Side-chain preferences of an antibody Fv against a HicB family antitoxin

The target is a HicB family antitoxin from a type II toxin-antitoxin system of Eubacteriales, possibly a single domain of the full protein.

Target sequence: MQELKVTVEIREENEWFVAVCEEYNLSVKGLTIEDALTELQRKLHEYLEDEQLSVNVSITFMIKMPV

Starting Fv: VH: QVQLQESGPGLVKPSETLSLTCTVSGGSISGEIYYWGWIRQPPGKGLEWIGSIYQSGSTRYNPSLKSRVTISVDTSKNQFSLKMNSMTAADTAVYYCARLPIQYIGDDDDDPPPLEEYWGQGTLVTVSS VL: QSALTQPPSVSGAPGQRVAISCTGSSANIGRGVFVHWYQQLPRTAPKLLIYGNSRRASGVPDRFSGSQSGTSASLVITGLQPEDEADYFCQSFDLSLKAFVFGTGTKVTVL

Predicted starting complex, target first:
């Protein structure tokens, strides 16, 4: 199992939370931060299905809040 | 309505540095989830992405240009800029600034919100001795 | 840097259907990376036409449609009009390079 660390910025927009992963050109909306991060994790696992790296990947989010 | 406008010299000598600025009006660089990018188009040819900056200051560059490109943002002036070193005749092109999309995942994977992109009018940069 | 492959040109008479292919790889079209399409009229900046594979940008007529399957995407123009004569570019994000990539471009000619 490999660990991938990605930086994620959490933004609150209207009544939603948006998780922004600029490294992979993704932003994901959720009603809670946990919902947004869960969907982001799902999408990143889908992206990381590379033939050369077809192993289980553990994703660790490095959370940033904008000031 | 958001508008982007390039400014900078139209003529650059070989080996010198191109410096362009994009001024954003009608919207805020820091208020939106978009990349702010530079794209160029040699006369009669296709589009080439140079690089982009996210409002956090995080940058991405075209690998073929990365060694000589710097993109920066000044949120207090609502501007972002391009510097490209060691210009050659092959760098002659129309240079565009643009607000580029971040892939957005909403309720489901296939339901993105309406997306509005904005491009500047472009500025021709000629590299000639 | 890799580019997405498009035919150099396609043509059709007014009222006909034309299709423009955009061929990439698993790193830039497959695996749910969205494809966007731009229309570039002569001597103007590109304008967003289709985003998120199939969504029309504001003000774009419904004769323009986009789709994605496997590692390719397609832009279809039905009921071709003289004002559709332009260059068309696809665009995506390459996951391996972590870079935006544009298609090679297609000139649409209305006969």
């Amino acid at each position: 199992m490999q660990e991938l660390k990605v930086t994620v910025e959490i933004r609150e927009e209207n009544e939603w939370f948006v998780a922004v992963c600029e490294e992979y050109n993704l932003s994901v909306k959720g009603l809670t931060i946990e919902d947004a991060l869960t969907e982001l994790q799902r999408k990143l696992h889908e992206y990381l299905e590379d033939e050369q790296l077809s192993v289980n990947v553990s994703i660790t989010f490095m959370i940033k809040m904008p000031v | 309505q958001v508008q982007l406008q390039e400014s900078g010299p139209g003529l650059v000598k070989p080996s010198e540095t191109l410096s362009l600025t994009c001024t954003v009006s009608g919207g805020s660089i820091s208020g939106e989830i978009y990349y702010w990018g530079w794209i160029r188009q040699p006369p009669g040819k296709g589009l080439e992405w140079i690089g982009s900056i996210y409002q956090s200051g995080s940058t991405r560059y075209n690998p073929s240009l990365k060694s000589r490109v710097t993109i920066s943002v000044d949120t207090s002036k609502n501007q972002f800029s391009l510097k490209m070193n060691s210009m050659t005749a092959a760098d002659t092109a129309v240079y565009y600034c643009a607000r580029l999309p971040i892939q957005y995942i909403g309720d489901d994977d296939d339901d993105p919100p309406p997306l509005e992109e904005y491009w500047g009018q472009g500025t021709l940069v000629t590299v000639s001795s | 840097q890799s580019a997405l492959t498009q035919p150099p040109s396609v043509s059709g008479a007014p009222g006909q259907r034309v299709a423009i292919s955009c061929t990439g790889s698993s790193a830039n079209i497959g695996r749910g990376v969205f494809v966007h399409w731009y229309q570039q009229l002569p001597r103007t900046a590109p304008k967003l036409l289709i985003y998120g594979n199939s969504r029309r940008a504001s003000g774009v007529p419904d004769r323009f449609s986009g789709s994605q399957s496997g590692t390719s995407a397609s832009l279809v123009i039905t009921g071709l009009q003289p004002e559709d004569e332009a260059d068309y570019f696809c665009q995506s994000f390459d996951l391996s390079l972590k870079a935006f990539v544009f298609g090679t471009g297609t000139k649409v000619t209305v006969l």

The site comprises strands bearing E9, R11, E13, V18, V20 and N25 to K29, a loop from E22 to Y24, and a helical face that includes E39, K43 and Y47. Binder residues carry the prefix H: (heavy chain) or L: (light chain), target residues carry none, and numbering is sequential along each chain. All structures and binding outcomes here are computed, not measured. Each candidate is built on and compared with the template, the best design so far.

1. L:L95I alters a CDR-L3 leucine that rests against Y47. The modelled interface improves, and this candidate becomes the template. Isoleucine touches the same tyrosine, so the contacts alone do not explain the gain, though its shape may fit the ring better.

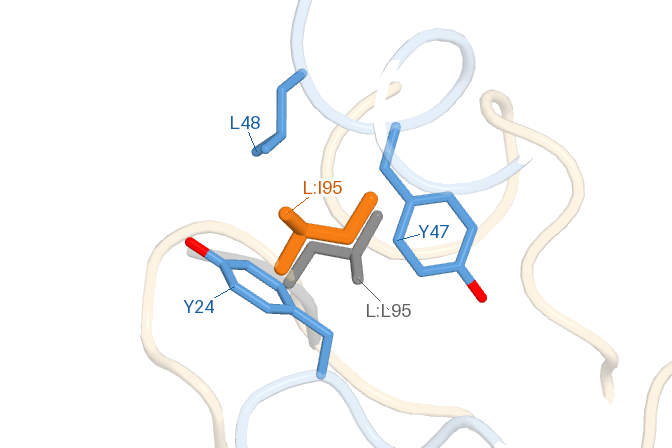
L:L95I near target Y24, Y47 and L48, with the old side chain in gray, the new in orange and target residues in blue. The close-ups each come from a single predicted structure, whose polar contacts are dashed; a bond that most other predictions lack is treated as absent in the text.

2. H:Q55D replaces a CDR-H2 glutamine that only grazes R11. The calculation is essentially indifferent, and the template stands. Aspartate forms a salt bridge with R11, and H:Y54 gains a hydrogen bond to that arginine. However, the new charge lies close to E9, so attraction and repulsion may cancel.

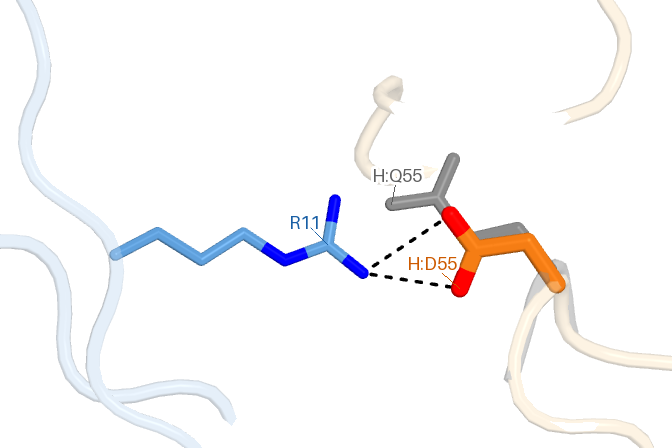
H:Q55D beside target R11.

3. H:Q103R + L:K98N changes both chains. In CDR-H3, H:Q103 pairs its backbone with N25 and S27, lies against N25 and hydrogen-bonds to Y47. In CDR-L3, L:K98 contacts E23 and Y24, forming a salt bridge with the former. The pair is strongly disfavored by the calculation and is discarded. No reliable binding geometry emerges, and this candidate alone cannot divide the blame between the swaps.

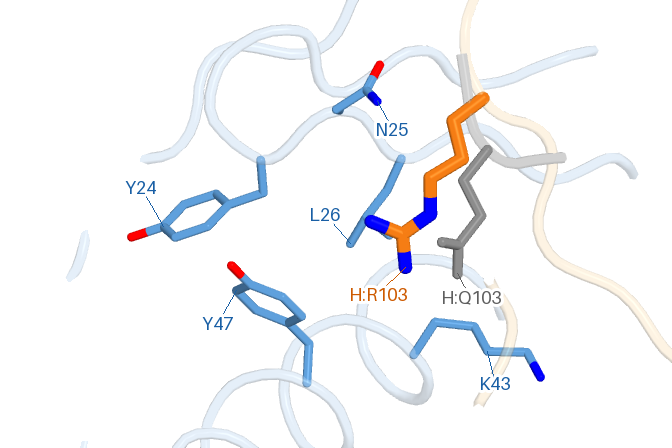
H:Q103R with target Y24, N25, L26, K43 and Y47.

4. H:Y54T concerns a CDR-H2 tyrosine that hydrogen-bonds to E9 and covers V20 and E22. The modelled interface deteriorates sharply, so tyrosine stays. The Fv can no longer be placed with confidence. Threonine retains a hydroxyl but probably lacks the reach and broad surface of an aromatic ring.

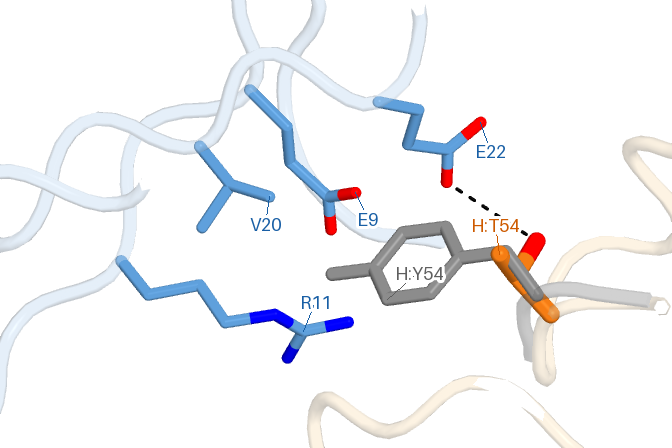
H:Y54T with target E9, R11, V20 and E22.

5. H:I33T acts on a CDR-H1 isoleucine nestled against R11, V18 and V20. The calculation disfavors it, and the template is unchanged. Threonine touches only V20, while H:Q103 and H:I105 lose contacts with N25 and L26, respectively. A smaller, polar side chain seems to cover this largely nonpolar patch poorly.

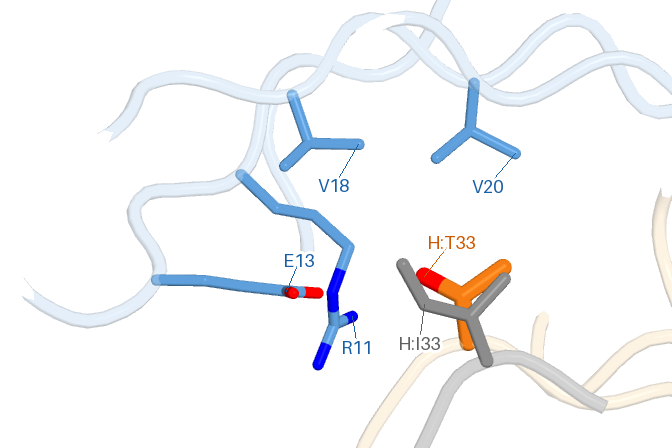
H:I33T with target R11, E13, V18 and V20.

6. L:K98S changes, on its own, the lysine that lies along E23 and Y24 and pairs with the glutamate's charge. It is heavily disfavored and is dropped. The predicted docking becomes uncertain, plausibly because serine supplies neither the charge nor the long aliphatic stem. Loss of this lysine could therefore suffice to explain candidate 3.

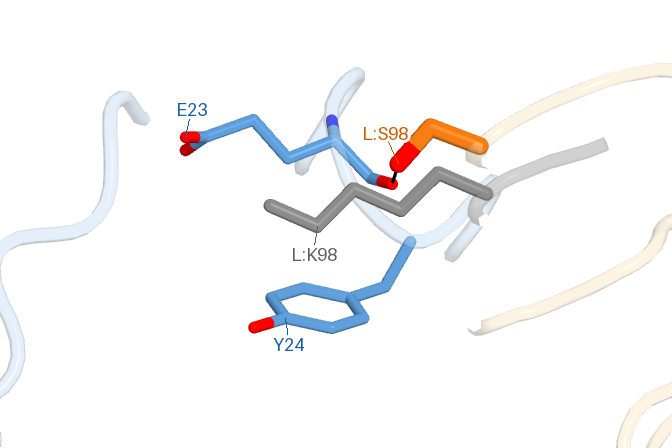
L:K98S beside target E23 and Y24.

7. H:Q103D shortens and charges the residue that runs alongside N25 and S27 and hydrogen-bonds to Y47. The modelled interface improves, making this the new template. Aspartate preserves the backbone pairing and trades the Y47 bond for a side-chain hydrogen bond to N25. Nearby, H:I105 gains contact with E39, although the salt bridge from H:R60 to E22 and some packing by H:Y35 and H:Y54 disappear. A short acceptor appears well matched to N25.

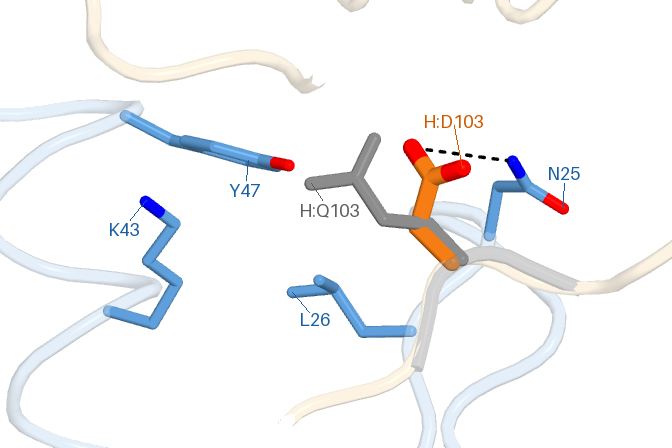
H:Q103D with target N25, L26, K43 and Y47.

8. L:I95T revisits the isoleucine resting on Y47. Here the modelled interface deteriorates, and isoleucine is retained. Threonine still touches Y47, but L:R31 loses a hydrogen bond to the E49 backbone, and new polar contacts with E22 do not compensate. Since both side chains are beta-branched, nonpolar bulk probably matters beyond branching alone.

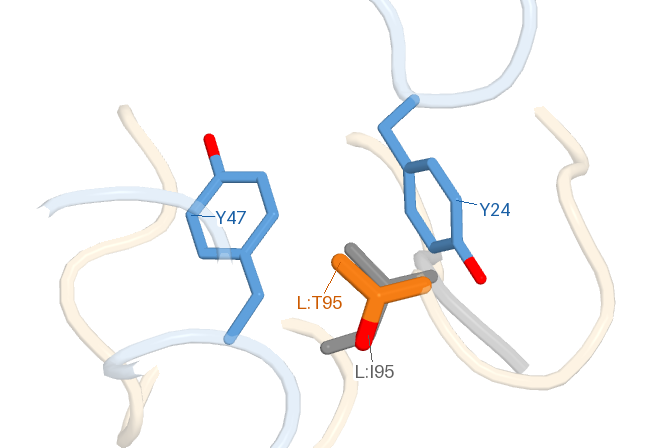
L:I95T beside target Y24 and Y47.

9. H:S56P + H:D103Y replaces a CDR-H2 serine that brushes E22 and the aspartate bonded to N25 and S27. The combination is disfavored and set aside. Proline makes no lasting target contact. Tyrosine keeps the backbone pairing with S27 but loses the side-chain bond and packing with N25, and H:I105 leaves E39. The looser hold on N25 may be responsible, although proline could also contribute.

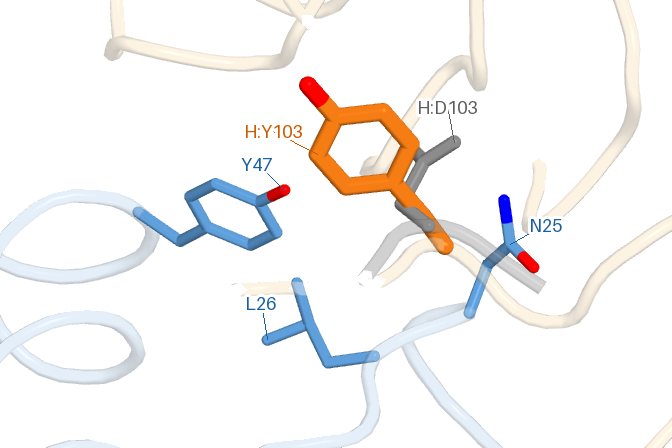
H:D103Y with target N25, L26 and Y47.

10. L:F93S exchanges a CDR-L3 phenylalanine that sits against Y24 and N25. A large deterioration of the modelled interface follows, and the swap is rejected. The prediction yields no trustworthy arrangement of the complex, suggesting that the ring provides support that a small polar residue cannot.

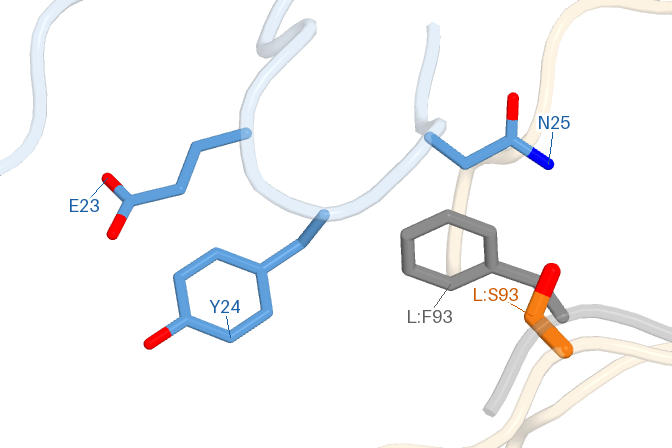
L:F93S, overlaid on the template's pose, with target E23, Y24 and N25.

11. H:I33L + H:D107L alters the isoleucine now touching R11 and V20 and a CDR-H3 aspartate lying against W16. The modelled interface is about as good as before, so neither swap is adopted. H:L33 preserves its predecessor's contacts, while H:L107 instead meets K29, G30 and L31. Both leucines seem tolerated, though opposing effects cannot be excluded.

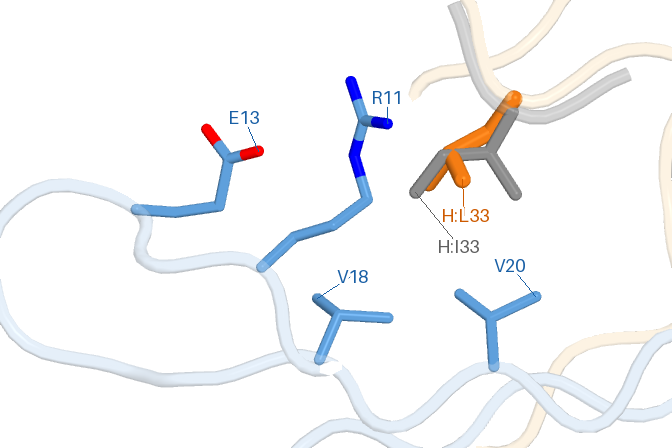
H:I33L with target R11, E13, V18 and V20.

12. H:D103E adds a methylene to the aspartate that hydrogen-bonds to N25 and pairs with the target strand. The calculation disfavors the longer acid, and aspartate remains. Backbone pairing survives, but the side-chain bond to N25 is lost, as is the contact of H:I105 with E39. Because the charge is identical, side-chain length is the likely discriminator.

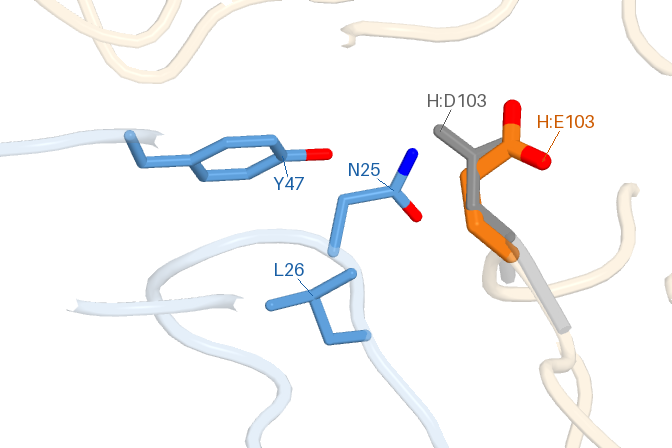
H:D103E with target N25, L26 and Y47.

13. H:Y54W enlarges the ring that hydrogen-bonds to E9 and leans on E22. Little changes in the calculated outcome, and the template keeps its tyrosine. Tryptophan maintains both interactions and adds V20, while hydrogen bonds elsewhere are both gained and lost. Taken with candidate 4, this suggests that either large aromatic donor serves.

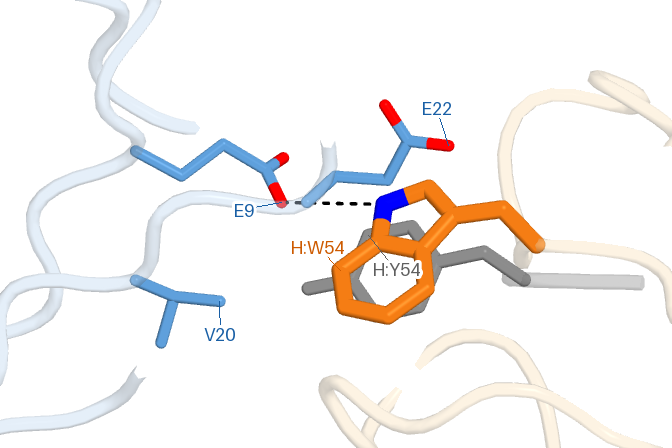
H:Y54W with target E9, V20 and E22.

14. H:L100I + H:Y104R changes two CDR-H3 residues, a leucine with no persistent target contact and a tyrosine lying against K29. The calculation favors the pair, and both swaps enter the template. H:I100 still makes no steady contact. H:R104 forms a salt bridge with E13, hydrogen-bonds to S27 and lies across V18 and S27. Elsewhere, H:Y35 engages N25 and H:R60 regains its salt bridge with E22, while H:D103 loses its backbone pairing with N25. Arginine is the more evident explanation, but an indirect contribution from isoleucine remains possible.

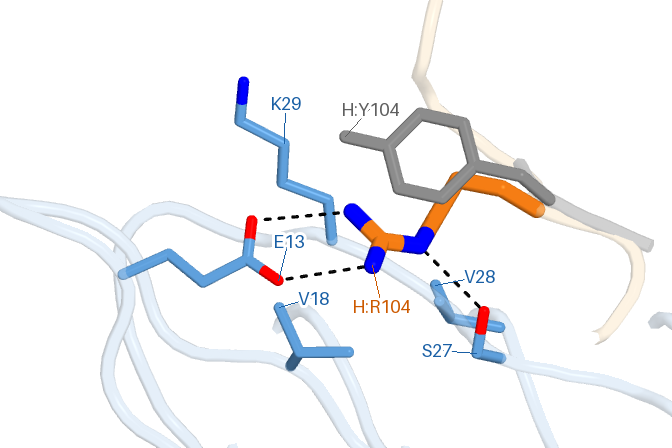
H:Y104R with target E13, V18, S27, V28 and K29.

15. L:G32N adds a side chain to a CDR-L1 glycine whose backbone hydrogen-bonds to K43. The modelled interface deteriorates, and glycine is kept. Asparagine touches K43 and bonds to E46, and H:D111 gains a salt bridge with K29. However, the backbone bond to K43 disappears, and H:I105 loses both its pairing with K29 and its contact with E39. The added bulk may shift the Fv enough to disturb CDR-H3.

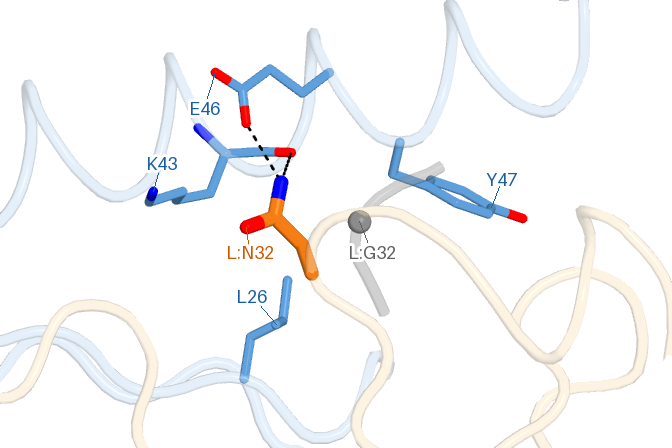
L:G32N with target L26, K43, E46 and Y47.

The best design overall is candidate 14, which carries H:L100I + H:Q103D + H:Y104R + L:L95I. Its interface is confidently predicted and is strongly favored by the calculation over that of the starting Fv.

Final Fv: VH: QVQLQESGPGLVKPSETLSLTCTVSGGSISGEIYYWGWIRQPPGKGLEWIGSIYQSGSTRYNPSLKSRVTISVDTSKNQFSLKMNSMTAADTAVYYCARIPIDRIGDDDDDPPPLEEYWGQGTLVTVSS VL: QSALTQPPSVSGAPGQRVAISCTGSSANIGRGVFVHWYQQLPRTAPKLLIYGNSRRASGVPDRFSGSQSGTSASLVITGLQPEDEADYFCQSFDISLKAFVFGTGTKVTVL

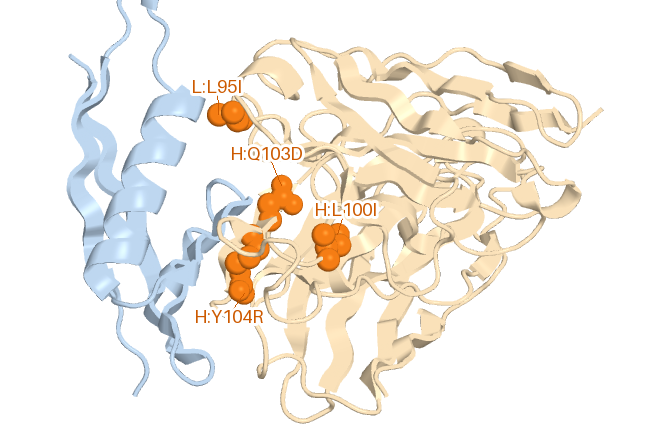
The final complex, with the target in pale blue, the binder in pale orange and side chains that differ from the start as orange spheres.

Against this target, the predictions favor a CDR-H3 that pairs its backbone with S27 and K29, with a short aspartate at H:103 bonding to N25. Arginine at H:104, tested only alongside H:L100I, reaches E13, while H:I105 packs against L26, V28 and the helix. Around this core, they favor an aliphatic residue at H:33 over V20, a large aromatic donor at H:54 for E9, phenylalanine at L:93 against Y24 and N25, isoleucine at L:95 on Y47, and lysine at L:98 for E23. They disfavor small polar replacements at these surrounding positions, a longer acid at H:103, and asparagine in place of glycine at L:32. An added salt bridge offers no predicted benefit in itself when it sits beside a like charge or comes at the cost of backbone pairing.